Q: What is the target, and where does the binder sit?

A: It is HmoA, an archaeal heme-degrading monooxygenase. An 86-residue minibinder lies against two helical stretches and their adjoining loops. All structures and binding effects here are computed predictions, not laboratory measurements.

Q: The target sequence is: MINVGLYYKVKPGHEKDFESTFGNVVKLLKSGDTGFIDGKLYREVDDPSEYMIYTEWKDLESFEKFIKMKEYHETVDYGKTILETTPRHKIFGSSA

The starting binder is: QPPLSFLSDRTRRIFEIFYDVLSEAGGVSEALAERFDAARSARSKEEFRRIIREIDFDDFRGLPDAAFFVAYLAFILLQIALSQEQ

The predicted pose of the binder on its target:
Amino acid sequence: MINVGLYYKVKPGHEKDFESTFGNVVKLLKSGDTGFIDGKLYREVDDPSEYMIYTEWKDLESFEKFIKMKEYHETVDYGKTILETTPRHKIFGSSA
Amino acid sequence: QPPLSFLSDRTRRIFEIFYDVLSEAGGVSEALAERFDAARSARSKEEFRRIIREIDFDDFRGLPDAAFFVAYLAFILLQIALSQEQ
Repeated sequence: MINVGLYYKVKPGHEKDFESTFGNVVKLLKSGDTGFIDGKLYREVDDPSEYMIYTEWKDLESFEKFIKMKEYHETVDYGKTILETTPRHKIFGSSA
Repeated sequence: QPPLSFLSDRTRRIFEIFYDVLSEAGGVSEALAERFDAARSARSKEEFRRIIREIDFDDFRGLPDAAFFVAYLAFILLQIALSQEQ
């Protein structure tokens, strides 16, 4: 079981589109056999355009399959109109 | 009779999300809309598969970026789920 923080900067005025996309992606990942367990959307207290999505996955392979699909889509056209910067992520394992 | 009752719960849920996203988005072509209406009205798993196979990723070109990503993900997951149907 691993956790991944995904970090986004959204263009002003596109926050609702981003939040709606998050909701639909979570529904899809929970419906498919993807190894996705859960996700929560957080907004930075002092900057309403900054988001973090905290996700939980069965294993690293499951997350890597998802991120490869997302990266392939980004080479086509994902997020150019709603994201200010290139997204980044951090992968966390248990410290025990 | 519930629509698409011959599909597994997983496949039906993915299609319903996909259909709802496309119904709410602007820029859906008439051809894509017709394919989705036909898929929703399919009477067998085989008929449903045939309709979904004819959808091309290029059919999504008119969608806003946010809807395009969701449609792309839904389409990939739908094809995987269909490949697992009996």

Each trial alters the best binder so far, the baseline. What does A66->G do?

A: Binder A66, in a loop, touches target D17. The substitution is predicted to be beneficial and is kept. Glycine only grazes target T21, but binder R61 and F69 gain hydrogen bonds to target V76 and H73, respectively. A more flexible loop may let these neighbors settle.

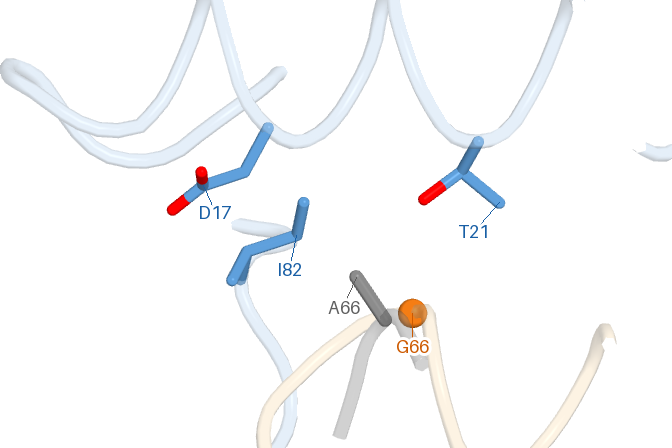
A66->G near target D17, T21 and I82, with the old side chain gray, the new orange and target residues blue. Each close-up shows one of several predicted models, with close polar atoms joined by dashes; the text follows the consensus of the predictions, so the two can differ.

Q: What about G62->K with F69->Y?

A: Binder loop residue G62 brushes target K80, while F69, in helix 5, nestles among target V25, F66, K70 and H73. The pair is expected to hurt badly. Lysine finds no lasting partner, and tyrosine trades target F66 and K70 for T21 and Y78. Its hydroxyl may suit that largely nonpolar spot poorly, though either substitution could be responsible.

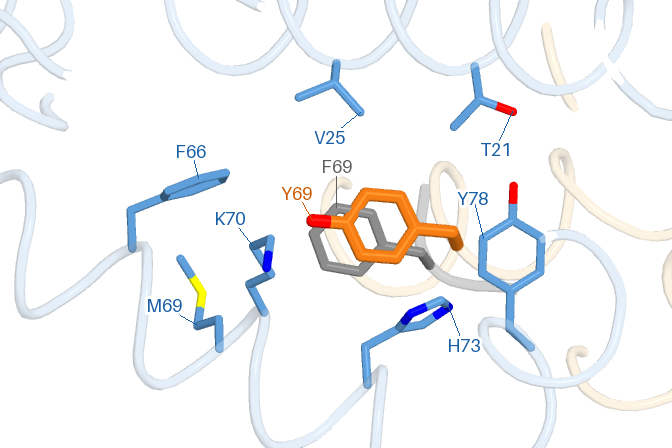
F69->Y among target V25, F66, H73 and Y78.

Q: And I14->E with G62->H?

A: Binder I14, in helix 1, rests against target S31, and G62 skims target K80. This trial is predicted to be strongly deleterious. No reliable binding arrangement emerges, so contacts cannot explain why.

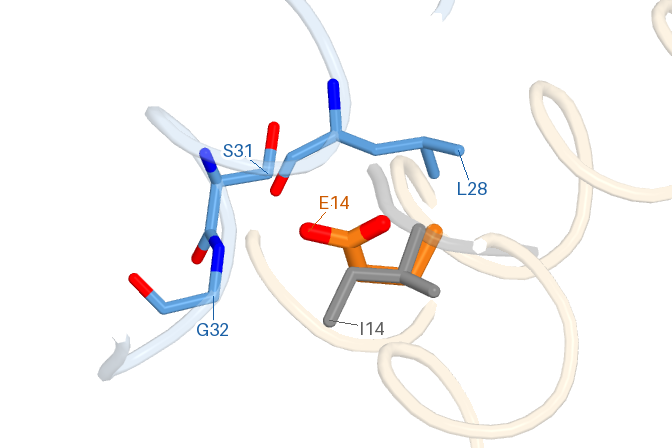
I14->E overlaid on the baseline pose, near target L28, S31 and G32.

Q: How does I14->T fare alone?

A: Replacing the isoleucine beside target S31 is expected to hurt greatly. Threonine hydrogen-bonds to that serine, which apparently cannot make up for lost nonpolar packing.

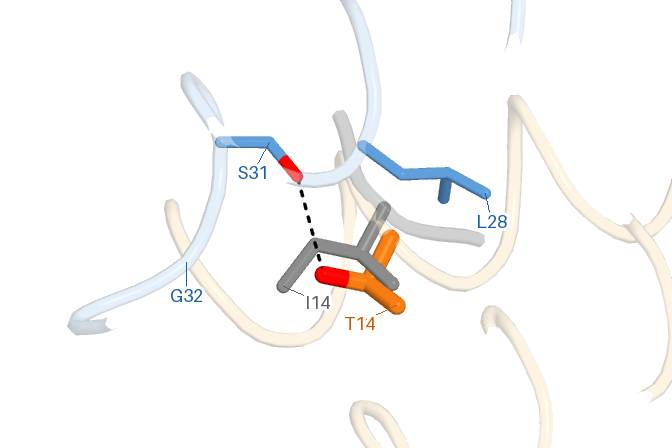
I14->T beside target L28, S31 and G32.

Q: And I14->A?

A: Trimming the same contact with target S31 is predicted to be strongly deleterious. The binder's placement becomes uncertain, suggesting that isoleucine's bulk matters.

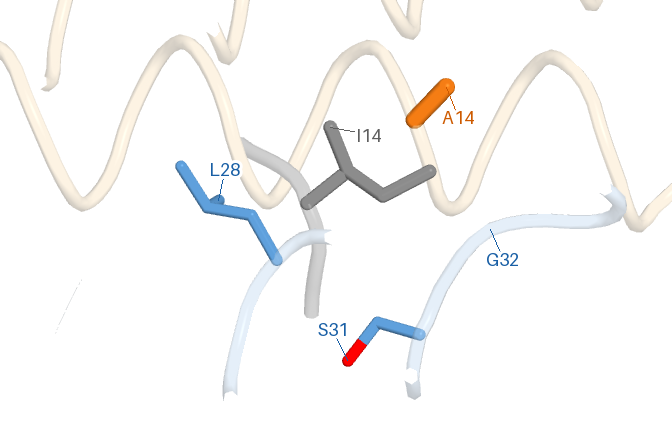
I14->A beside target L28, S31 and G32.

Q: What happens with I76->Y and L77->G?

A: In binder helix 5, I76 touches target M69, and L77 meets target L28 and T34. The pair is expected to hurt severely, leaving no dependable pose. Glycine removes a hydrophobic side chain and may weaken the helix, but tyrosine could also contribute.

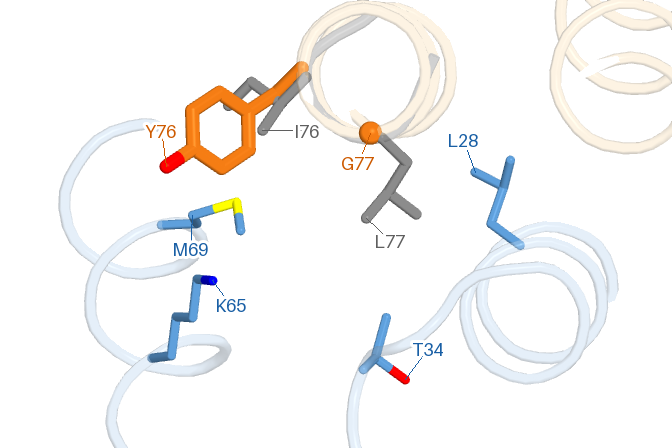
I76->Y and L77->G with target L28, T34, K65 and M69.

Q: What about R61->D with Y72->K?

A: Binder R61, in helix 4, hydrogen-bonds to target V76 and K80, and binder Y72 lies against target M69, Y72 and H73. The combination is predicted to be deleterious. Aspartate makes no stable contact, and lysine retains only target H73. Lost hydrogen bonds, lost ring packing or both may be the cause.

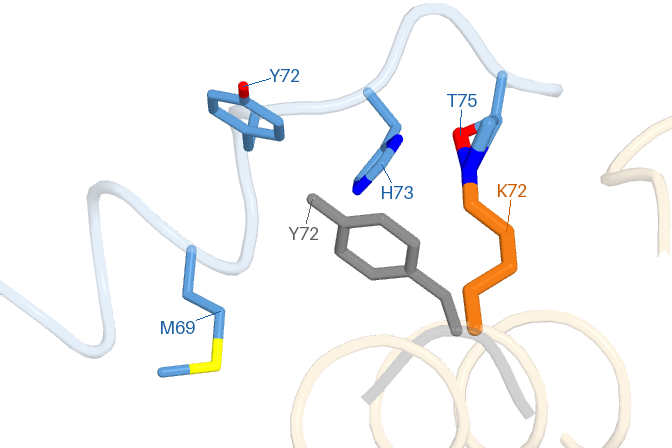
Binder Y72->K near target M69, Y72 and H73.

Q: And I14->Y with R61->S?

A: Binder I14 leans on target S31, while R61 bonds to target V76 and K80. These substitutions are expected to hurt substantially. The complex is too uncertain to interpret, although the result fits a preference for isoleucine at binder position 14.

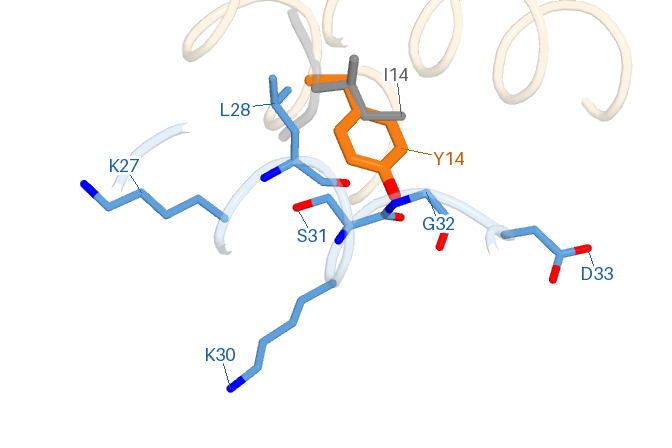
I14->Y overlaid on the baseline pose, near target L28, S31 and D33.

Q: What do R10->L and Y72->N do?

A: Binder R10, in helix 1, lightly touches target S31, G32 and D33, and binder Y72 covers target M69, Y72 and H73. The trial is predicted to be highly deleterious, with no trustworthy placement. Losing the ring may matter, but its effect is not isolated.

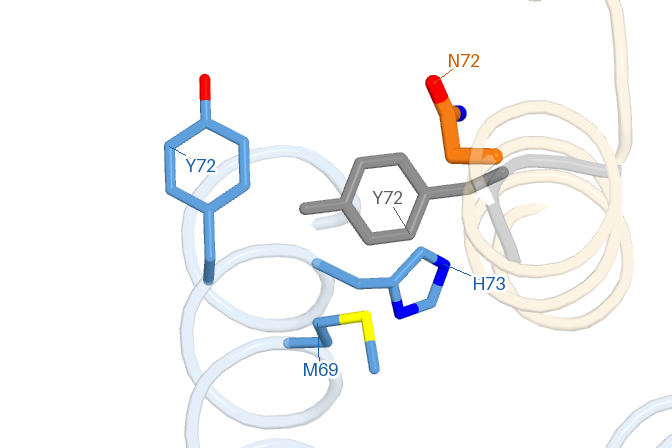
Binder Y72->N overlaid on the baseline pose, near target M69, Y72 and H73.

Q: And Y72->M by itself?

A: Exchanging the ring that meets target M69, Y72 and H73 is expected to hurt. Methionine keeps target Y72 and H73 but loses M69, and binder F69 loses its backbone hydrogen bond to target H73. A broad aromatic face probably spans this patch better than a flexible chain.

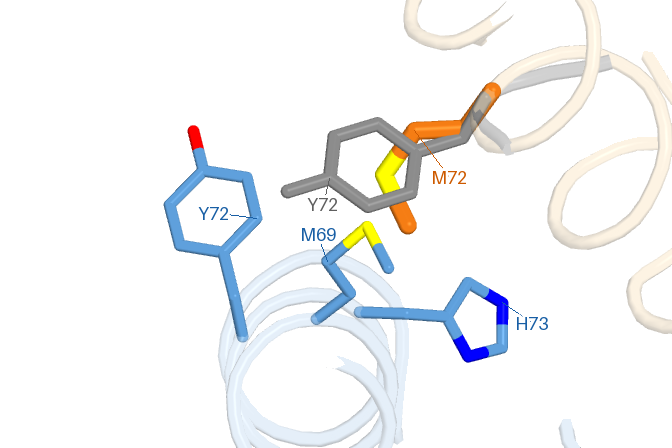
Binder Y72->M against target M69, Y72 and H73.

Q: What about D65->P with I80->E?

A: Binder loop residue D65 touches target I82, while I80, in helix 5, has no regular partner. The pair is predicted to be beneficial and joins the baseline. Proline rests on target K80, and glutamate forms a salt bridge with target K65, although binder R61 loses its bond to target V76. A stiffer loop, the charge pairing or both could explain the gain.

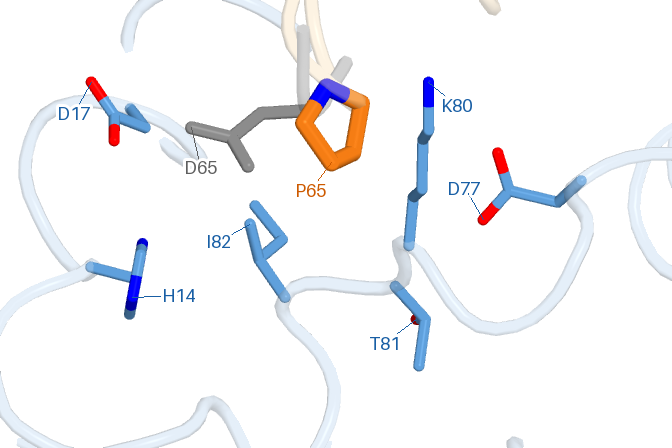
D65->P near target K80, T81 and I82.

Q: And V21->F with I76->R?

A: Binder V21, in helix 1, scarcely reaches target N24, and I76 contacts target M69. Together the substitutions are expected to help, and both carry forward. Phenylalanine sits against target N24, arginine maintains contact with target M69, and binder D58 and F68 now engage target Y78. Fuller packing is a plausible reason, though neither substitution can be credited alone.

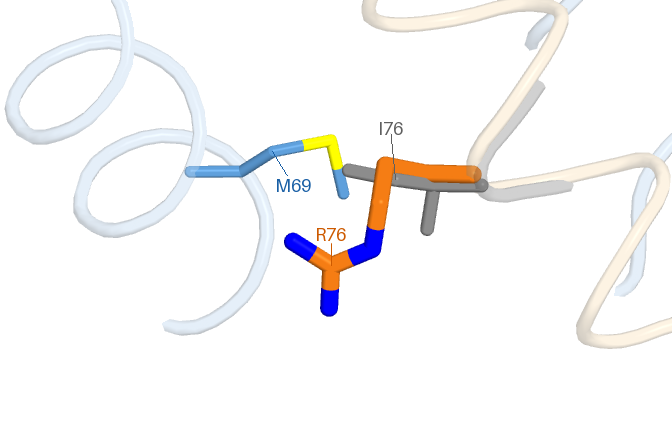
I76->R beside target M69.

Q: What does R10->Q do?

A: Binder R10 now hydrogen-bonds to the backbone of target S31 and lies along target G32 and D33. The substitution is predicted to be neutral, so the baseline stays. Glutamine loses the packing but preserves the hydrogen bond, which may be what counts.

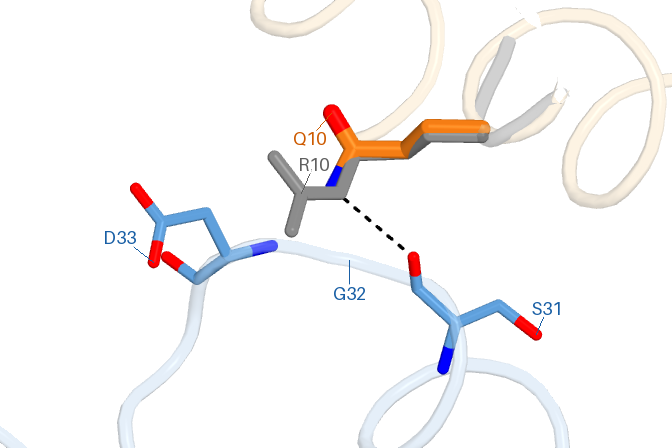
R10->Q near target S31, G32 and D33.

Q: How about R61->M with F69->A?

A: Binder R61 contacts target Y78 and K80, and F69 sits among target V25, F66, K70 and H73. The pair is expected to hurt badly. Methionine has no consistent contact, and alanine reaches only target H73. Removing the ring probably leaves a gap, though losing arginine may add to the cost.

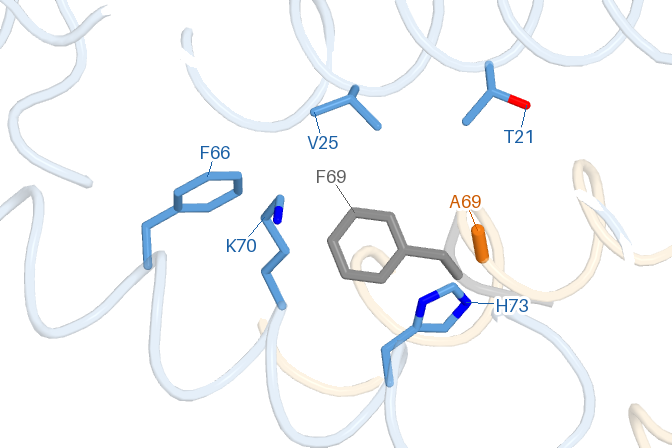
F69->A among target V25, F66, K70 and H73.

Q: And F68->I with A74->K?

A: In binder helix 5, F68 touches target H73, D77 and Y78, and A74 faces target L28. This trial is predicted to be strongly deleterious, and the binder cannot be placed confidently. A long, charged lysine may fit poorly against leucine, or the missing ring may matter.

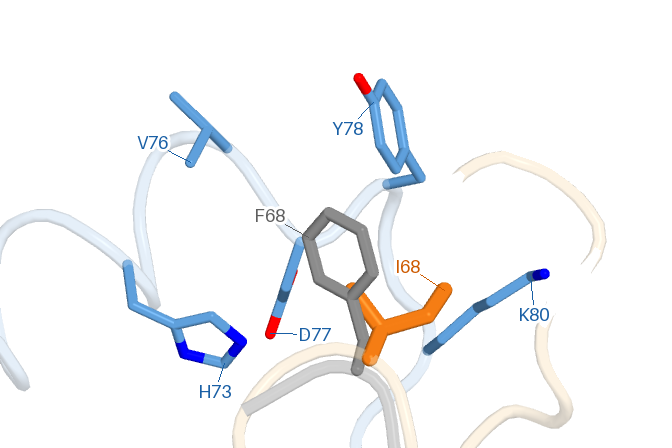
F68->I overlaid on the baseline pose, near target H73, D77 and Y78.

Q: What about F69->D with E80->A?

A: Binder F69 contacts target V25, F66, K70 and H73, while E80 pairs with target K65. The combination is expected to hurt. Aspartate touches only target H73, hydrogen-bonding to it, and the salt bridge disappears. Either reduced packing or the lost charge pair could account for this.

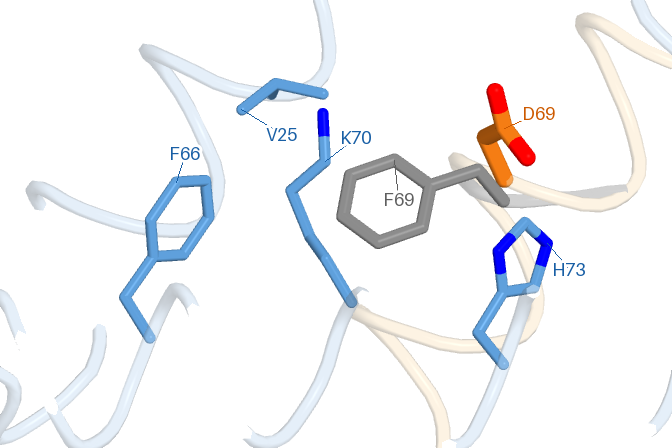
F69->D among target V25, F66, K70 and H73.

Q: And R10->N?

A: Binder R10 bonds to the backbone of target S31 and touches target G32 and D33. The substitution is predicted to be deleterious. Asparagine bonds to the backbone of target D33 instead, and binder I14 slips from target S31 to G32. The shorter side chain may pull helix 1 out of position, despite new polar contacts from binder R13.

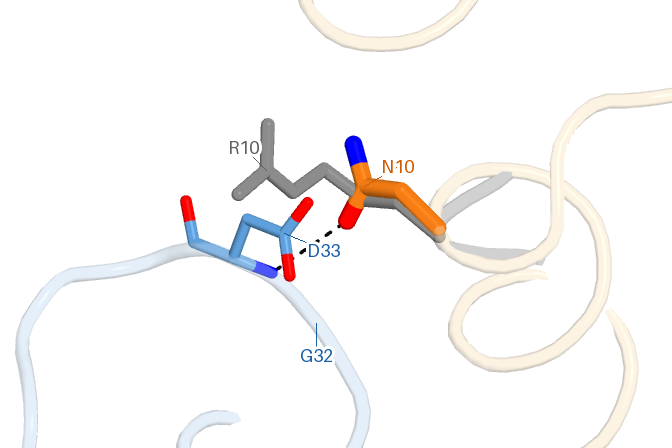
R10->N near target G32 and D33, with the old binder overlaid on the new pose.

Q: Which design is best overall?

A: The one carrying A66->G, D65->P, I80->E, V21->F and I76->R. It is predicted to be far better than the start, with a confidently modelled interface.

Its sequence is: QPPLSFLSDRTRRIFEIFYDFLSEAGGVSEALAERFDAARSARSKEEFRRIIREIDFDDFRGLPPGAFFVAYLAFRLLQEALSQEQ

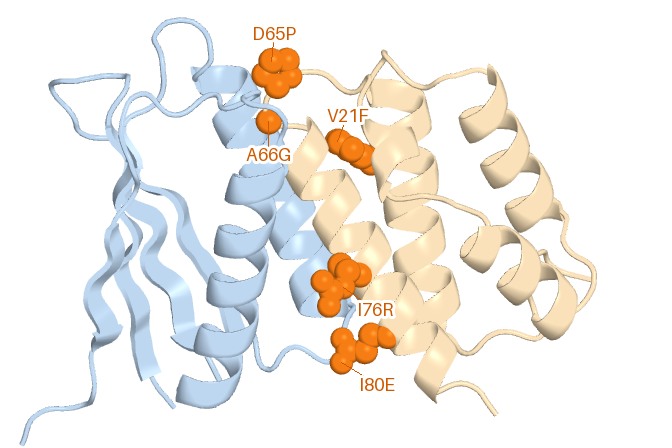
The final complex, with the target pale blue, the binder pale orange and substituted side chains as orange spheres.

Q: What does this target want from a binder?

A: The predictions favor a largely hydrophobic helix 5, with F69 against target V25 and F66, aromatic F68 and Y72 around target H73, and L73, A74 and L77 over target L28. In helix 1, they favor isoleucine at 14 and a long hydrogen-bond donor, arginine or glutamine, at 10. Glycine suits binder position 66, while binder P65 with E80, and F21 with R76, are supported only as pairs.

They argue against smaller side chains at binder position 14, methionine at 72 and asparagine at 10. Less certainly, because those substitutions come paired, they also discourage replacing binder R61, F68, F69, A74 or L77.